Edits to a minibinder against a Saccharicrinis aurantiacus metallophosphoesterase

The target was a metallophosphoesterase from Saccharicrinis aurantiacus.

Target sequence: MLIQYCSDIHLEFVQNRLFLDKNPIKPIGEILVLAGDITYWGKKHFKYSFFDYISEHFKAVYYVPGNHEFYSGKDLRLLDNEVYEPIRDNVFLVNNKVVTLDDVGLFFSTLWSEIPISKSLIVESNINDFHKIKYRSKKLNTNIFNALHKVSLQFLSSAITSSKMNKKVILVTMYQVYYAILISTKIQILVRHLYLNSFH

Starting binder sequence: SDFRKEALKEVKDIVKEFKGHPEVLKDLEKLLKELEDAIKTDDADKLKQTVKDAMKVKDKYRQTGQGQKILPAVLIIMVAAN

In silico complex, binder last:
């Protein structure tokens, strides 16, 4: 099974949609993983023709939300529970979810960065996430951000170590500042953070 | 298996990046020996305990910013414990 990944395409901007109309993603893999910062969360944004294209050209698509998905005003409390939401028949929004395909375990978690308390004021002042994102109707702060990191890490620890899948493990995360890499002949992991640093 | 040996090598390479941080390095070298033993004995409970201990080391240093640099090793250990 070949897995293809994509991140940081920001379809909320019309120019990016026009670019992808001219330069569609080539379907090389059977499974496509969207690893954050694809578009804003919402039915209006999930109607873009990009989602029709990937639905038609891949067997399945798994979409992990990043921070930018919440910039349209969707409350971050949507991540309090497991996310498994259909966008198309074979396109799913996922978070804190395990998907088993054949003998491969796909472990999806946004896995937010962790911010030292000494950096709280600087980060909250300079990073748009803390101006744009709400959690339970309140402005996101570093305490909430770090709690989400802990929840994601606890999910991954519990799910991976308790899994009955023994052949291949693929960990799909999004870092806001850093990345995680697992490289093995038996395990594939997605790397996305380099695109974030190069665009913003 | 060959994967767990690769994971051990990757964790060793990450640990070497902490030569400028003696306290962190000491804790990570202990963790690395624990991982080696768990892999050699093929003991699932020891691997799960190594994951827990890795997360504790990361949490110990979360306020220094070194926790973020430790995180890749924690994730590799989690996968090794599958």

Every structure and binding outcome described here was predicted by computation, and none was measured.

1. The first mutant carried F3V, in helix 1 of the binder, where the phenylalanine made no consistent contact with the target. Set against the starting design, it was predicted to perform better. The valine made no consistent contact either, so the interface contacts did not explain the gain. F3V was kept, and this mutant became the working design.

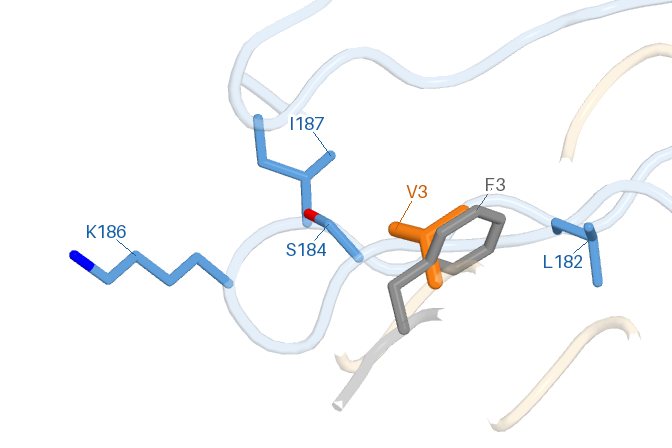
Binder edit F3V, with the old side chain in gray, the new one in orange, and target residues L182, S184, K186 and I187 in blue. The close-ups each come from a single predicted structure, whose polar contacts are dashed; some don't hold up in repeat predictions, and the text doesn't count them.

2. Q68N shortened a side chain in helix 4 that had hydrogen-bonded to the backbone of target E114. With this edit, the predicted affinity rose. N68 kept that bond, packed against target S113 and added a backbone hydrogen bond to target Y175. Elsewhere, binder V79 picked up target L171, while binder V51 lost target T161. An amide on a shorter tether probably let this part of the helix sit closer to the target. Q68N joined F3V in the working design.

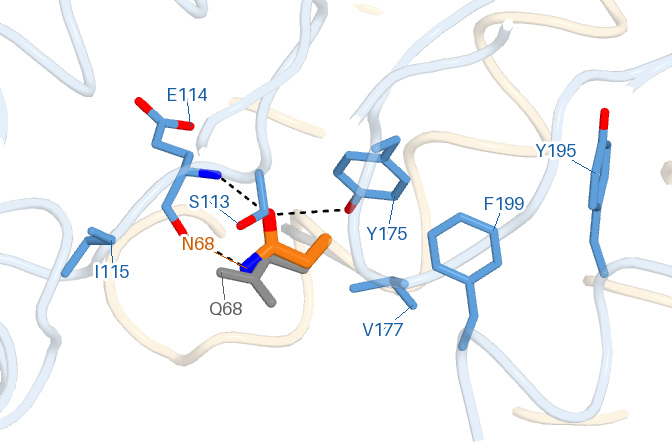
Binder edit Q68N, shown with target residues including S113, E114 and Y175.

3. G65L put a leucine into the loop between helices 3 and 4, where the glycine had only grazed target P116. Going by the prediction, this mutant bound far worse. L65 found no steady partner, the binder shifted on the target, and binder K58 and L75 lost their packing on target L153 and L111, respectively, though some new packing formed elsewhere. Glycine allows backbone angles that other residues adopt poorly, and the loop may have needed that freedom or lacked room for a side chain. The edit was dropped.

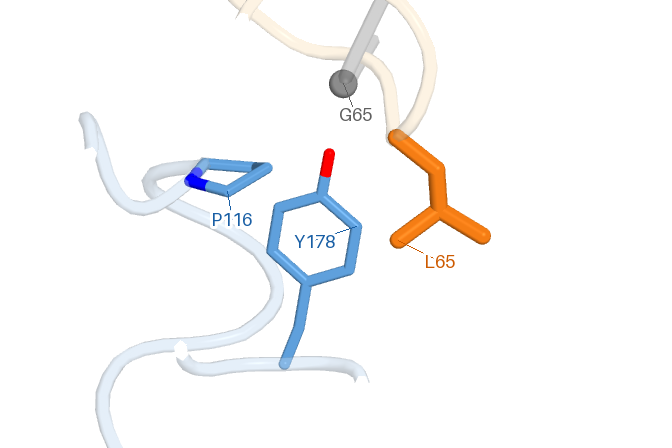
Binder edit G65L, shown with target P116 and Y178.

4. K58Y replaced a helix 3 lysine that formed a salt bridge with target E114, hydrogen-bonded to target H149 and lay against target L153. The modelled effect was a large loss of affinity. Y58 still hydrogen-bonded to H149 and packed on both H149 and L153, but the salt bridge was gone and the binder moved. Binder Q63 gained a hydrogen bond to E114, while binder R62 ended up near another positive charge, target K150. The missing charge and the bulk of the ring could both have contributed. K58 stayed.

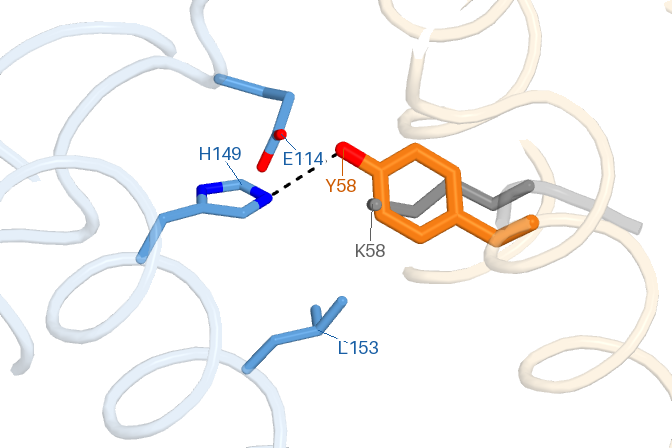
Binder edit K58Y, shown with target E114, H149 and L153.

5. G65S placed a small polar residue at the loop glycine that brushed target P116. This mutant was predicted to underperform the working design. S65 made no lasting contact, the binding position shifted, and binder V79 lost target L171, although binder V51 regained target T161. Serine cost less than leucine had, which suggested a tight turn that was disturbed by even a small side chain and more so by a big one. The glycine was retained.

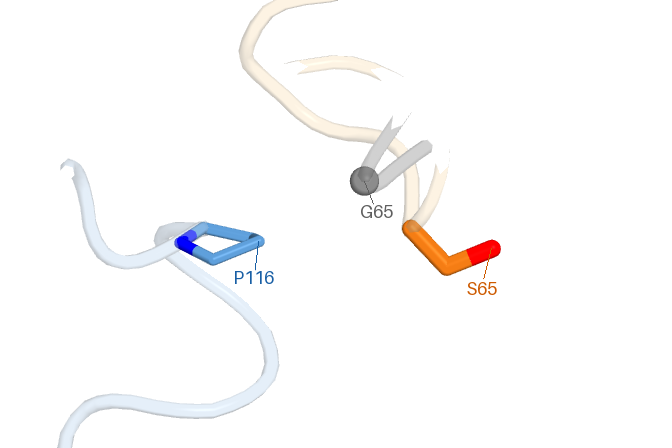
Binder edit G65S, shown with target P116.

6. L71I exchanged a helix 4 leucine, which rested on target L153 and Y175, for its isomer. With L71I, the computed affinity fell. I71 kept Y175 but touched target H149 in place of L153. Binder K58 also lost L153, and binder V79 lost target L171. Since size and hydrophobicity hardly changed, shape was the likely cause: isoleucine branches nearer the backbone and apparently could not fill the same space. The working design kept L71.

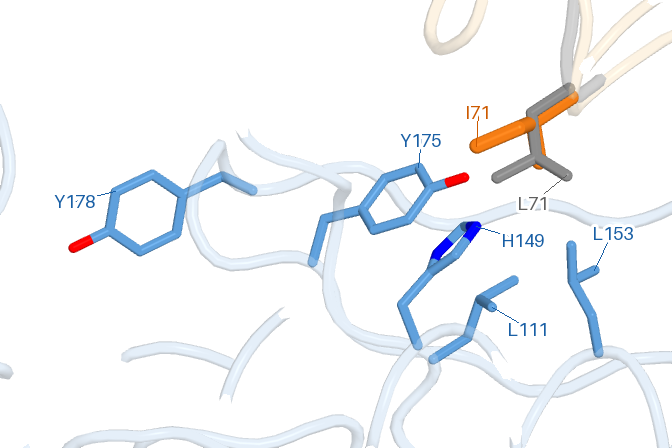
Binder edit L71I, shown with target L111, H149, L153, Y175 and Y178.

7. M78S removed a helix 4 methionine that lay along a target helix, against L153, L156, S157 and I160. The mutant was expected to bind far worse. S78 only just reached I160, and the binder settled differently, with its L75 and V79 finding new partners while its L71 lost target Y175. A short polar side chain probably left this mostly hydrophobic patch poorly covered. The edit was not carried forward.

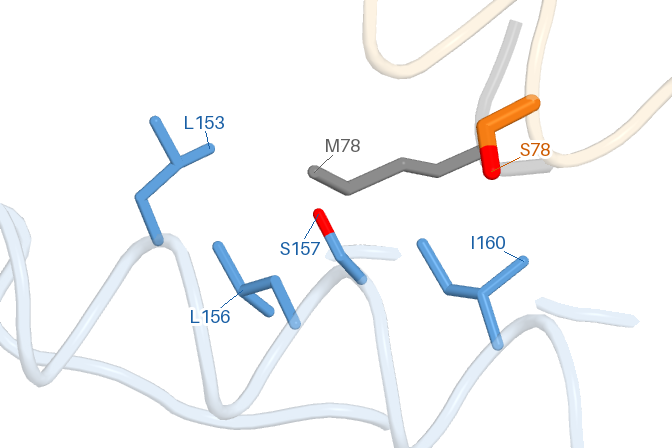
Binder edit M78S, shown with target L153, L156, S157 and I160.

8. I76M changed a helix 4 residue that had no regular contact with the target. In the model, the edit was roughly neutral for affinity. M76 did not engage the target either, and a new contact between binder V3 and target K167 brought no clear benefit. Trading one hydrophobic residue for another away from the contact surface presumably disturbed little. The working design kept I76.

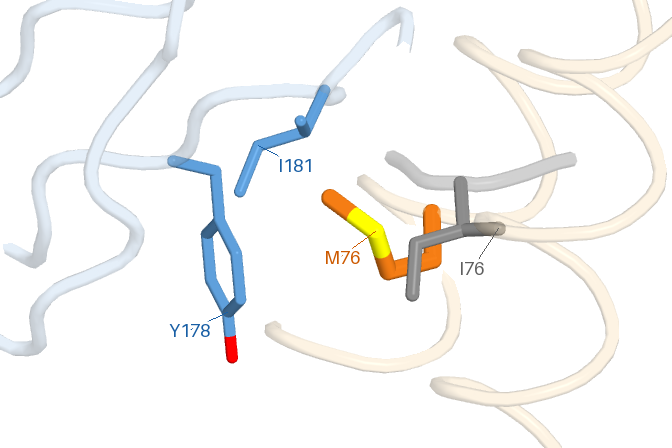
Binder edit I76M, shown with target Y178 and I181.

9. K58Q put a neutral amide in place of the helix 3 lysine that paired with target E114 and also contacted target H149 and L153. Its predicted binding fell short of the working design's. Q58 hydrogen-bonded to E114 but lost the salt bridge and the other contacts, while binder V3 and V79 picked up target K186 and I187, respectively. Together with K58Y, this suggested that the positive charge mattered. Glutamine may have cost less because it was slimmer than tyrosine and still reached E114. The lysine remained.

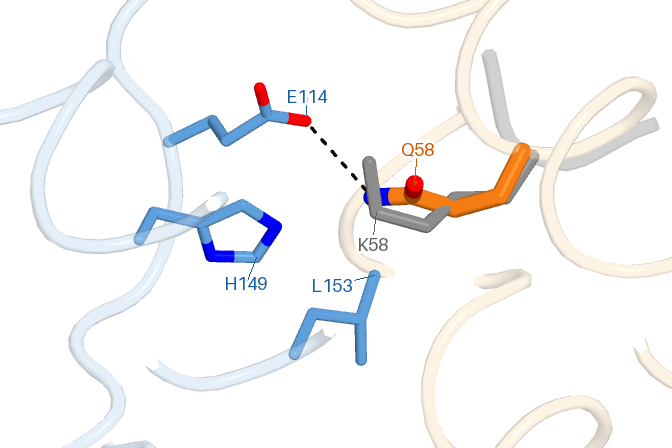
Binder edit K58Q, shown with target E114, H149 and L153.

10. N68T altered the helix 4 asparagine that packed against target S113 and made hydrogen bonds to target E114 and Y175. With threonine there, the predicted affinity dropped sharply. T68 merely rested on Y175, without the hydrogen bonds or the S113 contact, and binder V79 lost target L171. The short, beta-branched side chain probably could not put its hydroxyl where the amide had been. N68 was kept.

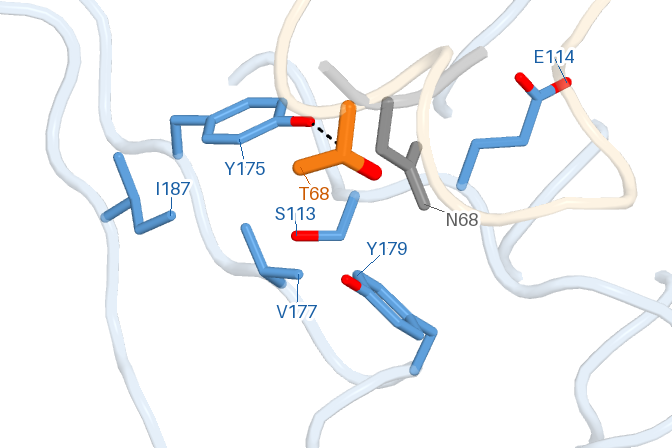
Binder edit N68T, shown with target residues including S113, E114 and Y175.

11. M78K introduced a lysine at the helix 4 methionine that covered target L153, L156, S157 and I160. This mutant was predicted to bind far more weakly. It could not be placed on the target with any confidence, so no new contacts could be assigned. Lysine is long and flexible like methionine, which suggested that reach alone was not enough and that burying a charge on this patch was costly. M78 stayed.

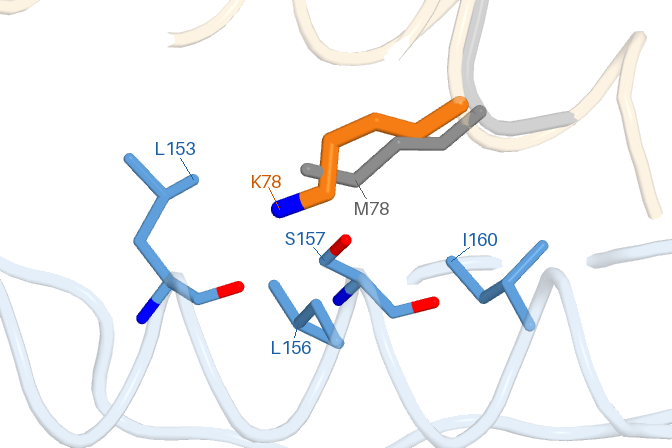
Binder edit M78K, overlaid on the working design's pose, with target L153, L156, S157 and I160.

12. N68E put an acid at the helix 4 asparagine that engaged target S113, E114 and Y175. The edit was computed to reduce affinity. E68 only skimmed Y175, and binder V79 again lost target L171. Glutamine and asparagine had both bonded to the E114 backbone, so the likely requirement was a well-placed hydrogen-bond donor, which a charged carboxylate lacks. Repulsion from E114 may have added to the cost. The contacts did not show why threonine had fared worse still. The edit was discarded.

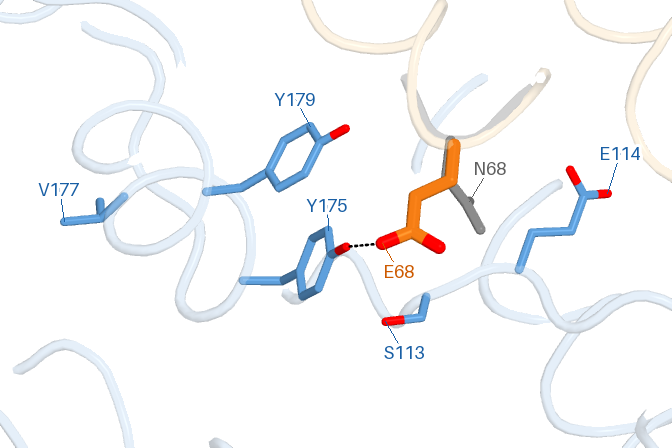
Binder edit N68E, shown with target S113, E114, Y175, V177 and Y179.

13. Q63T replaced a helix 3 glutamine that packed against target I117 and hydrogen-bonded to its backbone. In predicted binding, the mutant trailed the working design. T63 lost I117 and made only glancing contact with target P116, and binder V79 came away from target L171. Threonine was probably too short to span the gap to the target backbone. Q63 was retained.

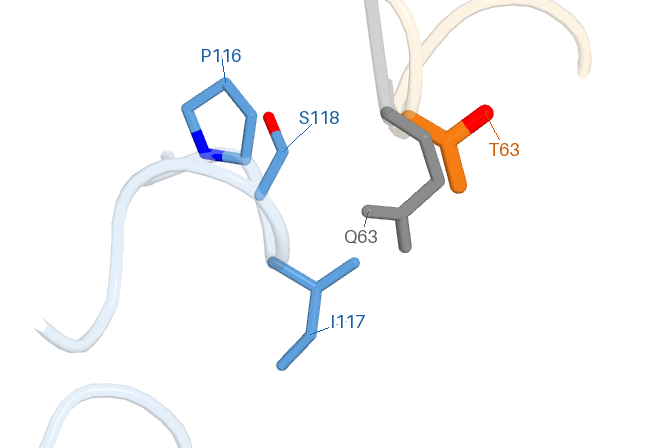
Binder edit Q63T, shown with target P116, I117 and S118.

14. A81Y put an aromatic ring at the end of helix 4, where the alanine had lightly touched target T161. With A81Y, the modelled affinity fell steeply. Y81 packed against T161 and no other contacts changed, so the contacts did not account for the loss. The ring may have been hard to accommodate at the edge of the interface, but that was only a guess. The alanine stayed.

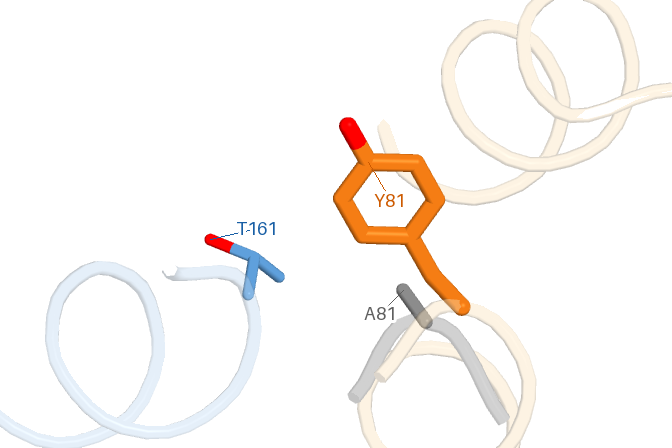
Binder edit A81Y, shown with target T161.

15. M55T changed a helix 3 methionine that sat against target L153 and S157. The mutant was expected to bind worse. T55 had no stable contact with the target, the binder shifted, and binder K58 lost both its salt bridge to target E114 and its packing on L153. New contacts from binder P72, L75 and V79 did not make up for this. The long methionine probably helped seat helix 3 so that K58 could reach its partners. The edit was dropped.

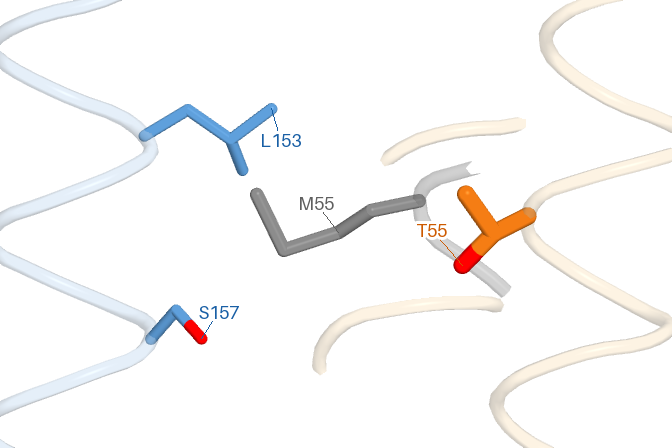
Binder edit M55T, shown with target L153 and S157.

The best design overall was mutant 2, which carried F3V and Q68N and was predicted to bind far better than the starting design.

Final binder sequence: SDVRKEALKEVKDIVKEFKGHPEVLKDLEKLLKELEDAIKTDDADKLKQTVKDAMKVKDKYRQTGQGNKILPAVLIIMVAAN

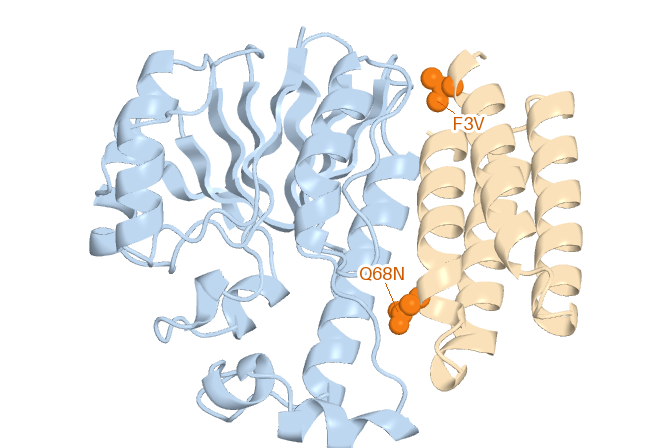
The final complex, with the target in pale blue, the binder in pale orange, and the changed binder side chains V3 and N68 as orange spheres.

Against this target, the predictions favored a binder with well-fitted hydrophobic side chains on helices 3 and 4. Long, nonpolar methionines suited binder positions 55 and 78, facing the target helix around L153 and S157, and leucine suited position 71 better than isoleucine. Binder L75 and V79 extended this surface over target L111, V169 and L171, though neither was edited.

Beside that surface, the predictions favored polar groups with the charge and reach to meet specific partners. These were a lysine at binder position 58 for target E114 and H149, a glutamine at 63 for the backbone of target I117, and an asparagine at 68 for target S113, E114 and Y175. Binder R62 also formed a salt bridge with target E114, binder N82 hydrogen-bonded to target I160 and N166, and binder K48 lay against target T161, but their importance went untested. Glycine was preferred in the binder loop at 65, valine did better than phenylalanine at 3 for no evident reason, and position 76 tolerated methionine.

The binder edits to avoid, on these predictions, were short polar residues at 55 or 78, a lysine at 78, loss of the charge at 58, loss of the amide at 63 or 68, a side chain at 65, and a bulky ring at 81.